The target is a Death-on-curing family protein from Leptospira. The site is a mostly helical surface where hydrophobic side chains lie among acidic and other polar ones, and the binder is a nanobody.

Target sequence: MLDETIFLSIEDVILIHKNQIELYGGAAEIRDHGLLESAINQPMTTFDSVYLHTSLFDKAAAYLYYLCKNHPFLDGNKRVALASSLVFLDINGYDIIDPNEILYNFVIGVAEGKFKLEEIKTTLESLAKLNL

Starting nanobody: EVQLVESGGGLVQPGGSLRLSCAASGFTRGRGVRGWFRQAPGQEREFVAWIISSIDMTYYSDSAKGRFTISRDNAKNTVYLQMNSLKPEDTGVYFCAKTPGLRAFLYGPPSWGQGTQVTVSS

The two are predicted to dock like this:
Amino acid sequence: MLDETIFLSIEDVILIHKNQIELYGGAAEIRDHGLLESAINQPMTTFDSVYLHTSLFDKAAAYLYYLCKNHPFLDGNKRVALASSLVFLDINGYDIIDPNEILYNFVIGVAEGKFKLEEIKTTLESLAKLNL
Amino acid sequence: EVQLVESGGGLVQPGGSLRLSCAASGFTRGRGVRGWFRQAPGQEREFVAWIISSIDMTYYSDSAKGRFTISRDNAKNTVYLQMNSLKPEDTGVYFCAKTPGLRAFLYGPPSWGQGTQVTVSS
Repeated sequence: MLDETIFLSIEDVILIHKNQIELYGGAAEIRDHGLLESAINQPMTTFDSVYLHTSLFDKAAAYLYYLCKNHPFLDGNKRVALASSLVFLDINGYDIIDPNEILYNFVIGVAEGKFKLEEIKTTLESLAKLNL
Repeated sequence: EVQLVESGGGLVQPGGSLRLSCAASGFTRGRGVRGWFRQAPGQEREFVAWIISSIDMTYYSDSAKGRFTISRDNAKNTVYLQMNSLKPEDTGVYFCAKTPGLRAFLYGPPSWGQGTQVTVSS
């Protein structure tokens, strides 16, 4: 049941966060390391050897949702949540194409609790293009 | 199997510029992380720069920051390294690489190009 999915490690997400802080400002500090670990482990969580988040887009949505929800950094949680989700999709074969720039406001809504995981999945999937 | 072909190397005077290109072909699953490493004689390959095109994330070594710019043209499946203000210590063979994840070797070895020589000399 487990497959060839390439997941992000906690170190990968910290690197992405550092990059986002360098570009757009803010504190680079981790606020809560346990909450960071918890968020990063969600996409690879299994029950009876079956992924809880079954498709690639379910897993990408989990990165976005749980990094926003858990708020593990002092600053840049929305930025790293979106960036991590997009990097995960990219390394697994999908570009996200957002010509109407909807993702900025969408992520604000995710952080405000306006969207369920299924809605995040559907939004990401609607913007996806294979990058083969 | 991905194949990577570098071009654009050459001889340049200190302070000069070169633009390296890395064209990719062959089967790939995902674009991965594309980047540049370099190797001076008798030394190990050292990281220069990499790009994740999906978020325009770039990352540079301390020696490259401010002087080099990594970029991409997805239509040509090509990654570029613009090198400005070149110094003799930039001399070496420049290799492009594709890794399956953000850190080389965690998800297997990188795919490497053949390399292109850059020589900065007066």

Numbering runs sequentially along each chain, with no antibody scheme. All structures and outcomes here are computed, and none is confirmed by experiment.

At the start, the binder's CDR2 covers target L15, I16, A83, L86 and V87 with W50, I52, I55, M57 and Y59. Binder R31 in CDR1 forms a salt bridge with target D95, as does R103 in CDR3 with target D12. Each mutant is made from and compared with the best design so far, and its mutations carry forward only if it improves on that design.

The binder first receives T28N+S54G+L102V. The predicted outcome for binding is a steep decline, with no reliable placement on the target. Beforehand, binder T28 only grazes target L132, S54 hydrogen-bonds to target D90, and L102 rests against target D12 and I16. Glycine removes the hydroxyl and valine shortens the hydrophobic reach, so either could contribute.

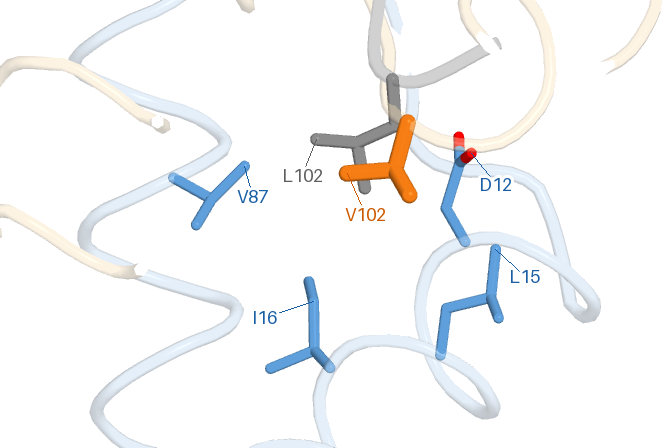
L102V beside target D12, L15, I16 and V87, with the old side chain gray, the new one orange and target residues blue. Only one of the repeated predictions is pictured each time, with dashes for its possible hydrogen bonds; the description keeps to bonds found in a majority of the models.

With R29H+R31K+G32S, the binder is expected to bind far less avidly. Its position becomes uncertain, leaving only the old CDR1 contacts to go on. Binder R29 and G32 skim the target around I91, while R31 pairs with target D95. Lysine keeps that positive charge, so charge at position 31 alone seems insufficient.

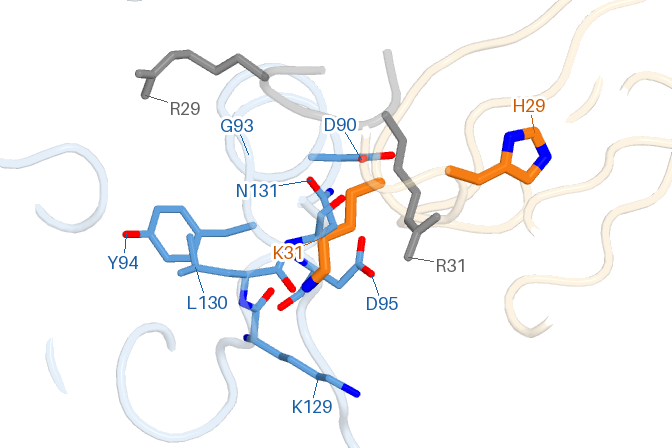
R29H and R31K, overlaid on the earlier pose, near target D90, D95 and N131.

Predicted affinity after R31S+Y107L is reduced, and no clear binding mode emerges. Serine cannot replace the salt bridge to target D95. In CDR3, Y107 lies against target I6 and hydrogen-bonds to the target's F7 backbone, something a leucine side chain cannot do. Both losses are plausible causes.

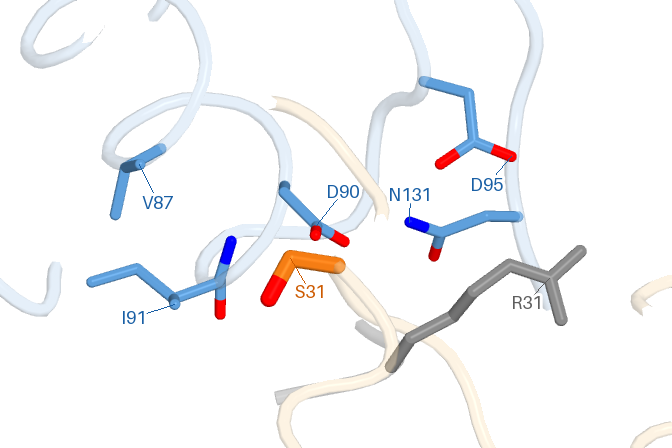
R31S, overlaid on the earlier pose, near target D90, D95 and N131.

CDR2 is changed by M57F+Y59I, and the modelled outcome is a decline in binding. Binder M57 lies across target L15, I16 and N19, whereas phenylalanine meets I16, A83 and V87. Isoleucine at 59 keeps tyrosine's contact with target L15 and adds N19. The pose shifts: binder K65 gains a salt bridge to target E22, but S54 and I55 lose their packing against target D90 and V87, respectively. The new contacts may come at the cost of how the loop sits.

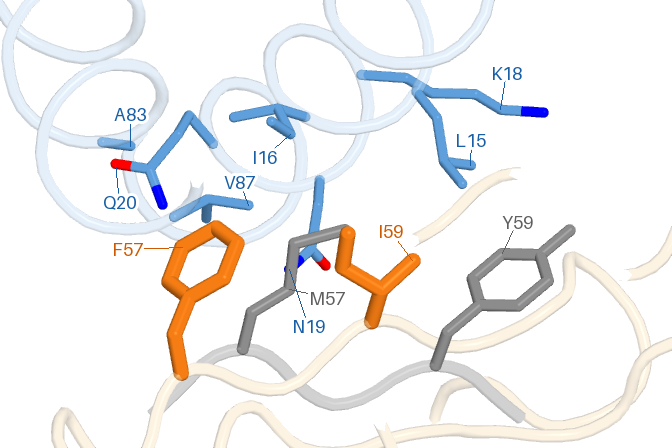
M57F and Y59I among target L15, I16, N19, A83 and V87.

With G30N+R31S+Y107I, the prediction is much weaker binding, without a dependable pose. The side chains that bond to target D95 and the F7 backbone are again removed. Binder G30 only brushes the target near D90 and N131, though replacing a glycine could also restrict the shape of CDR1.

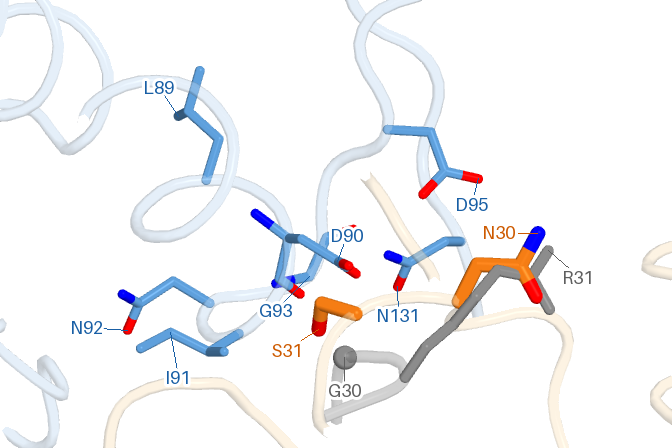
R31S and G30N, overlaid on the earlier pose, near target D90, G93, D95 and N131.

Computed affinity after G101T+R103Y is improved, making this the best design so far. In CDR3, G101 has no stable contact, but threonine fits against target D12. Tyrosine at 103 trades arginine's salt bridge for packing against target E11 and a backbone hydrogen bond to D12. Elsewhere, binder G32 gains a backbone hydrogen bond to target D90, W50 reaches target N19, and L102 exchanges target D12 for L15, which M57 leaves. Close fit may suit this exposed acidic patch better than charge pairing, although the mutations cannot be credited separately.

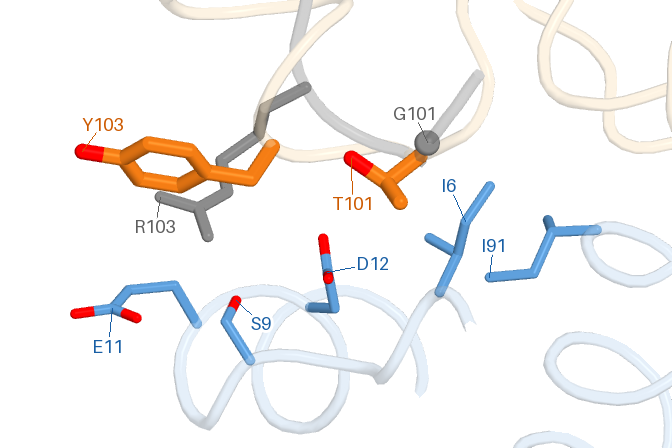
R103Y and G101T beside target S9, E11, D12 and I91.

That design then takes R29G+I55G. The predicted outcome is a sharp decline, with no settled pose. In the best design so far, binder R29 hydrogen-bonds to target N92 and the E4 backbone, and I55 covers the hydrophobic patch of target A83, L86 and V87. The glycines probably strip away both a polar anchor and nonpolar packing, while loosening their loops.

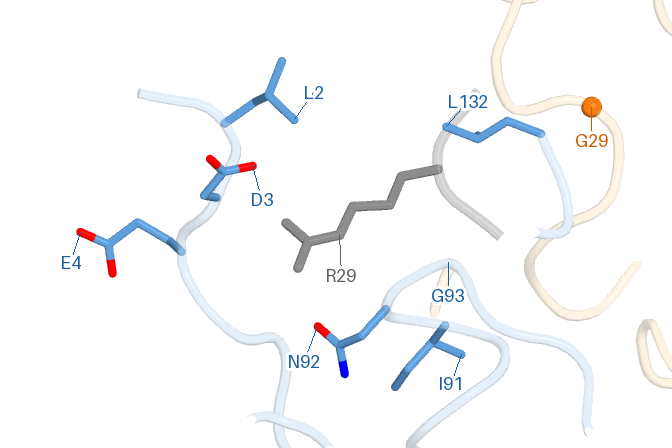
R29G, overlaid on the earlier pose, near target E4, I91 and N92.

With S54E+Y103N, the binder is modelled as binding far less avidly and cannot be placed with confidence. Binder S54 sits against target D90, where a glutamate could be repelled. Asparagine at 103 also lacks the broad ring that tyrosine offers to target E11.

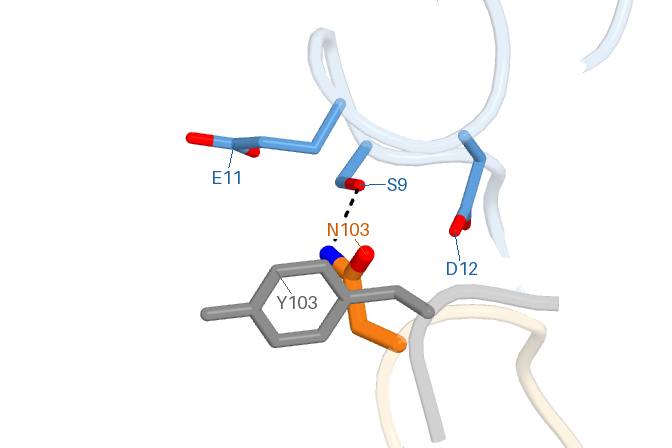
Y103N beside target S9, E11 and D12.

Expected affinity after R29Q+R31Y is greatly reduced, and the bound arrangement is unclear. Binder R29 had been bonding to target E4 and N92, and R31 to target D90 and D95. Both replacements can hydrogen-bond, but they may lack the reach, shape or charge that suits this acidic edge.

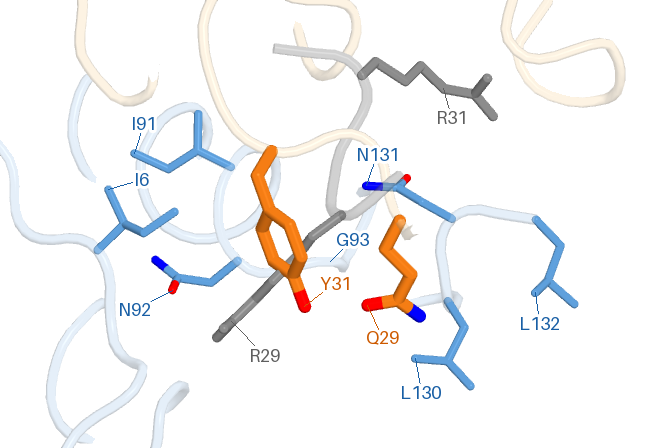
R29Q and R31Y near target I6, I91, N92 and N131.

The binder is given R31K+S54Y, and the computed outcome is a decline. Lysine touches target N131 instead of keeping arginine's bonds to D90 and D95. Tyrosine at 54 leaves target D90 for I96 and I97. Hydrogen bonds from binder R29 to target N92 and from G32 to target D90 also vanish, suggesting that the new packing does not repay the disturbed polar network.

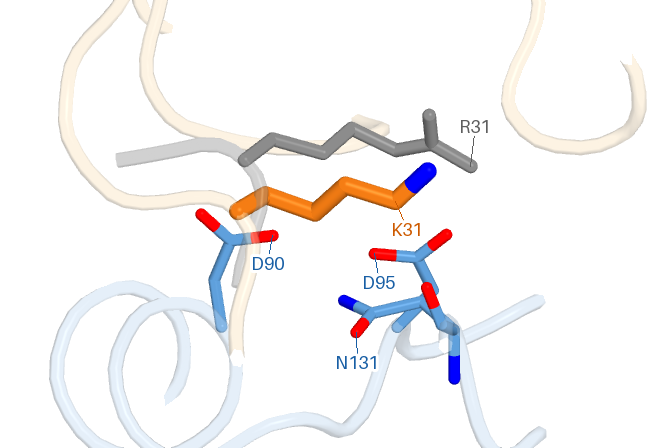
R31K beside target D90, D95 and N131.

With G30N+Y103F+L106I, binding is predicted to weaken. Phenylalanine preserves tyrosine's contacts with target E11 and D12, so these do not appear to need the hydroxyl. Binder N30 finds no lasting partner, and isoleucine at 106 only grazes target L15, where leucine had packed. Binder R29 loses its bonds to target E4 and N92, and R31 its backbone bond to target D90. Those CDR1 losses may outweigh new CDR2 packing against target D90 and D95.

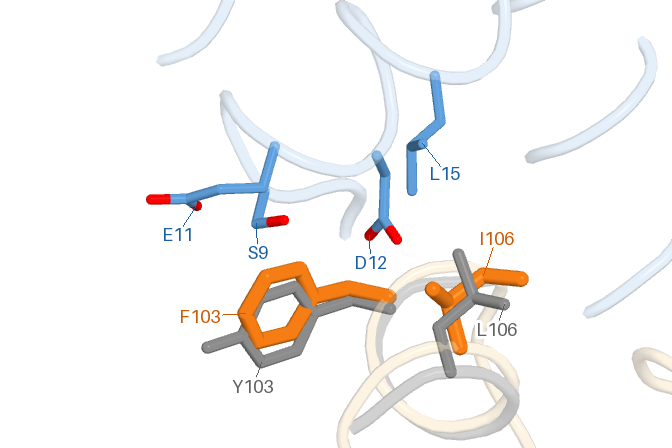
Y103F and L106I near target E11, D12 and L15.

Modelled affinity after T28W+R29I+M57N is much reduced, with no trustworthy pose. Isoleucine cannot make arginine's side-chain hydrogen bonds to target E4 and N92. Asparagine is shorter and more polar than the methionine lying over target I16 and N19, and tryptophan adds bulk near target L132. Any of these could matter.

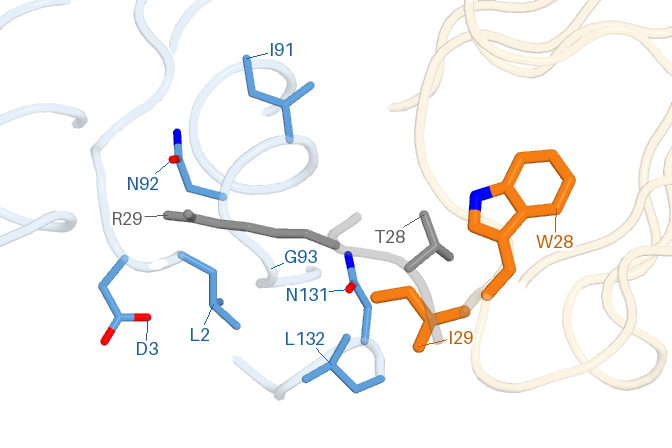
R29I and T28W, overlaid on the earlier pose, near target I91, N92 and L132.

The change R31H+I55V is made to the binder. The predicted outcome is an improvement, and both mutations join G101T+R103Y. Histidine keeps the backbone hydrogen bond to target D90, replaces the D95 salt bridge with a hydrogen bond, and nestles against D90 and N131. Valine covers the same target A83, L86 and V87 as isoleucine. The contacts suggest a snugger fit at 31, but the smaller residue at 55 could also help.

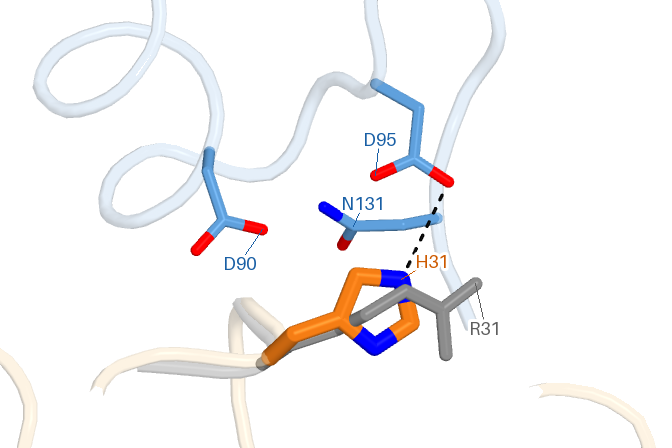
R31H beside target D90, D95 and N131.

With I52N+L106F, the binder is expected to hold the target far less tightly, and its placement becomes unreliable. Binder I52 has only a glancing contact with target V87, which hardly explains so large a drop. A polar residue there might unsettle CDR2, or phenylalanine might fit poorly where binder L106 meets target L15.

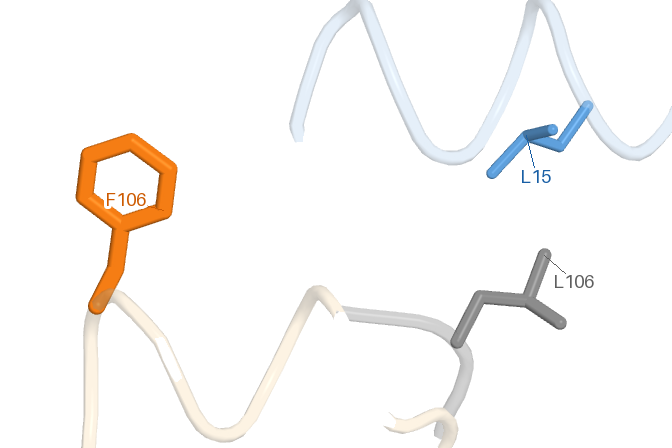
L106F, overlaid on the earlier pose, beside target L15.

Predicted affinity after S53W+L102P+L106I is improved, and all three carry forward. Where leucine at 102 contacts target L15, proline spans D12, L15 and I16, and its ring may also stiffen CDR3. Neither serine nor tryptophan at 53 steadily engages the target, and position 106 gives up target L15. Meanwhile, binder W50 switches from packing to hydrogen bonding with target N19, and M57 extends to target Q20 and L23. Proline is a tempting explanation, but it is never tested alone. L106I has now appeared in both a decline and an improvement, so its own effect is unresolved.

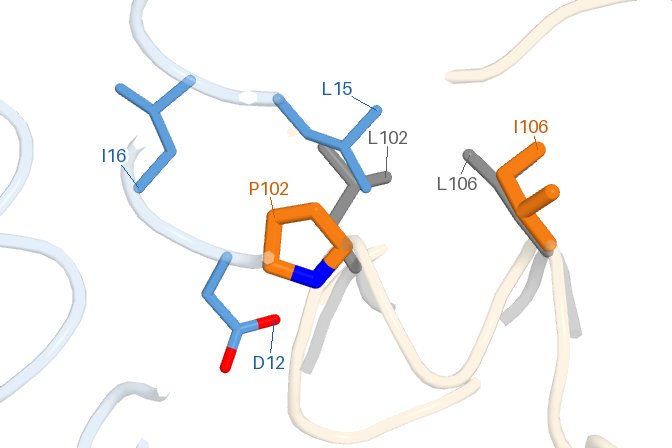
L102P and L106I beside target D12, L15 and I16.

The binder next takes R29G+H31Y+V55I, and the computed outcome is a large decline. Glycine forfeits arginine's hydrogen bonds to target E4 and N92 and its contact with I6. Tyrosine keeps the backbone bond to target D90 but merely leans on D95, where histidine had hydrogen-bonded. Isoleucine covers the same patch as valine. Binder W50 and T58 also lose their bonds to target N19, and M57 leaves target L23, so damage in CDR1 may spread across the interface.

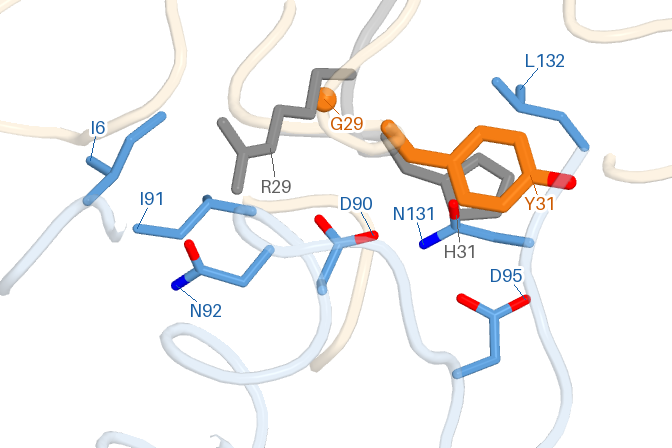
H31Y and R29G near target I6, D90, N92 and D95.

The best design overall carries R31H+S53W+I55V+G101T+L102P+R103Y+L106I. It is predicted to bind far better than the starting nanobody, with a confidently modelled interface.

Final sequence: EVQLVESGGGLVQPGGSLRLSCAASGFTRGHGVRGWFRQAPGQEREFVAWIIWSVDMTYYSDSAKGRFTISRDNAKNTVYLQMNSLKPEDTGVYFCAKTPTPYAFIYGPPSWGQGTQVTVSS

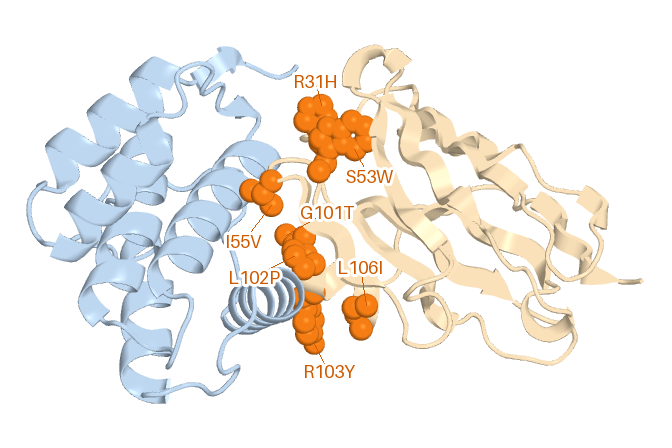
The whole final complex, with the target pale blue, the binder pale orange and the side chains that differ from the start as orange spheres.

Against this target, the predictions favor hydrophobic cover on the helices, flanked by well-placed hydrogen bonds. In the binder's CDR2, that means a branched aliphatic residue such as V55 on target A83, L86 and V87, and flexible M57 along target I16, N19, Q20 and L23. Binder W50 covers target L15 and, like the T58 backbone, bonds to target N19. Binder Y59 bonds to target K18, and framework K65 pairs with target E22.

In CDR1, they favor a long hydrogen-bond donor, R29, for target E4 and N92, a compact polar ring, H31, for target D90 and D95, and the G32 backbone against target D90. In CDR3, they favor small polar T101, proline at 102 and an aromatic at 103, fitted around target E11, D12, L15 and I16. Target D12 and D95 do not seem to require salt bridges when packing and hydrogen bonds take their place.

Because every mutant combines mutations, the warnings are inferences. The predictions argue against replacing binder R29, putting serine, lysine or tyrosine at 31, exchanging small S54 for glycine or an acidic or bulky residue, and removing hydrophobic side chains from 52, 55 or 57.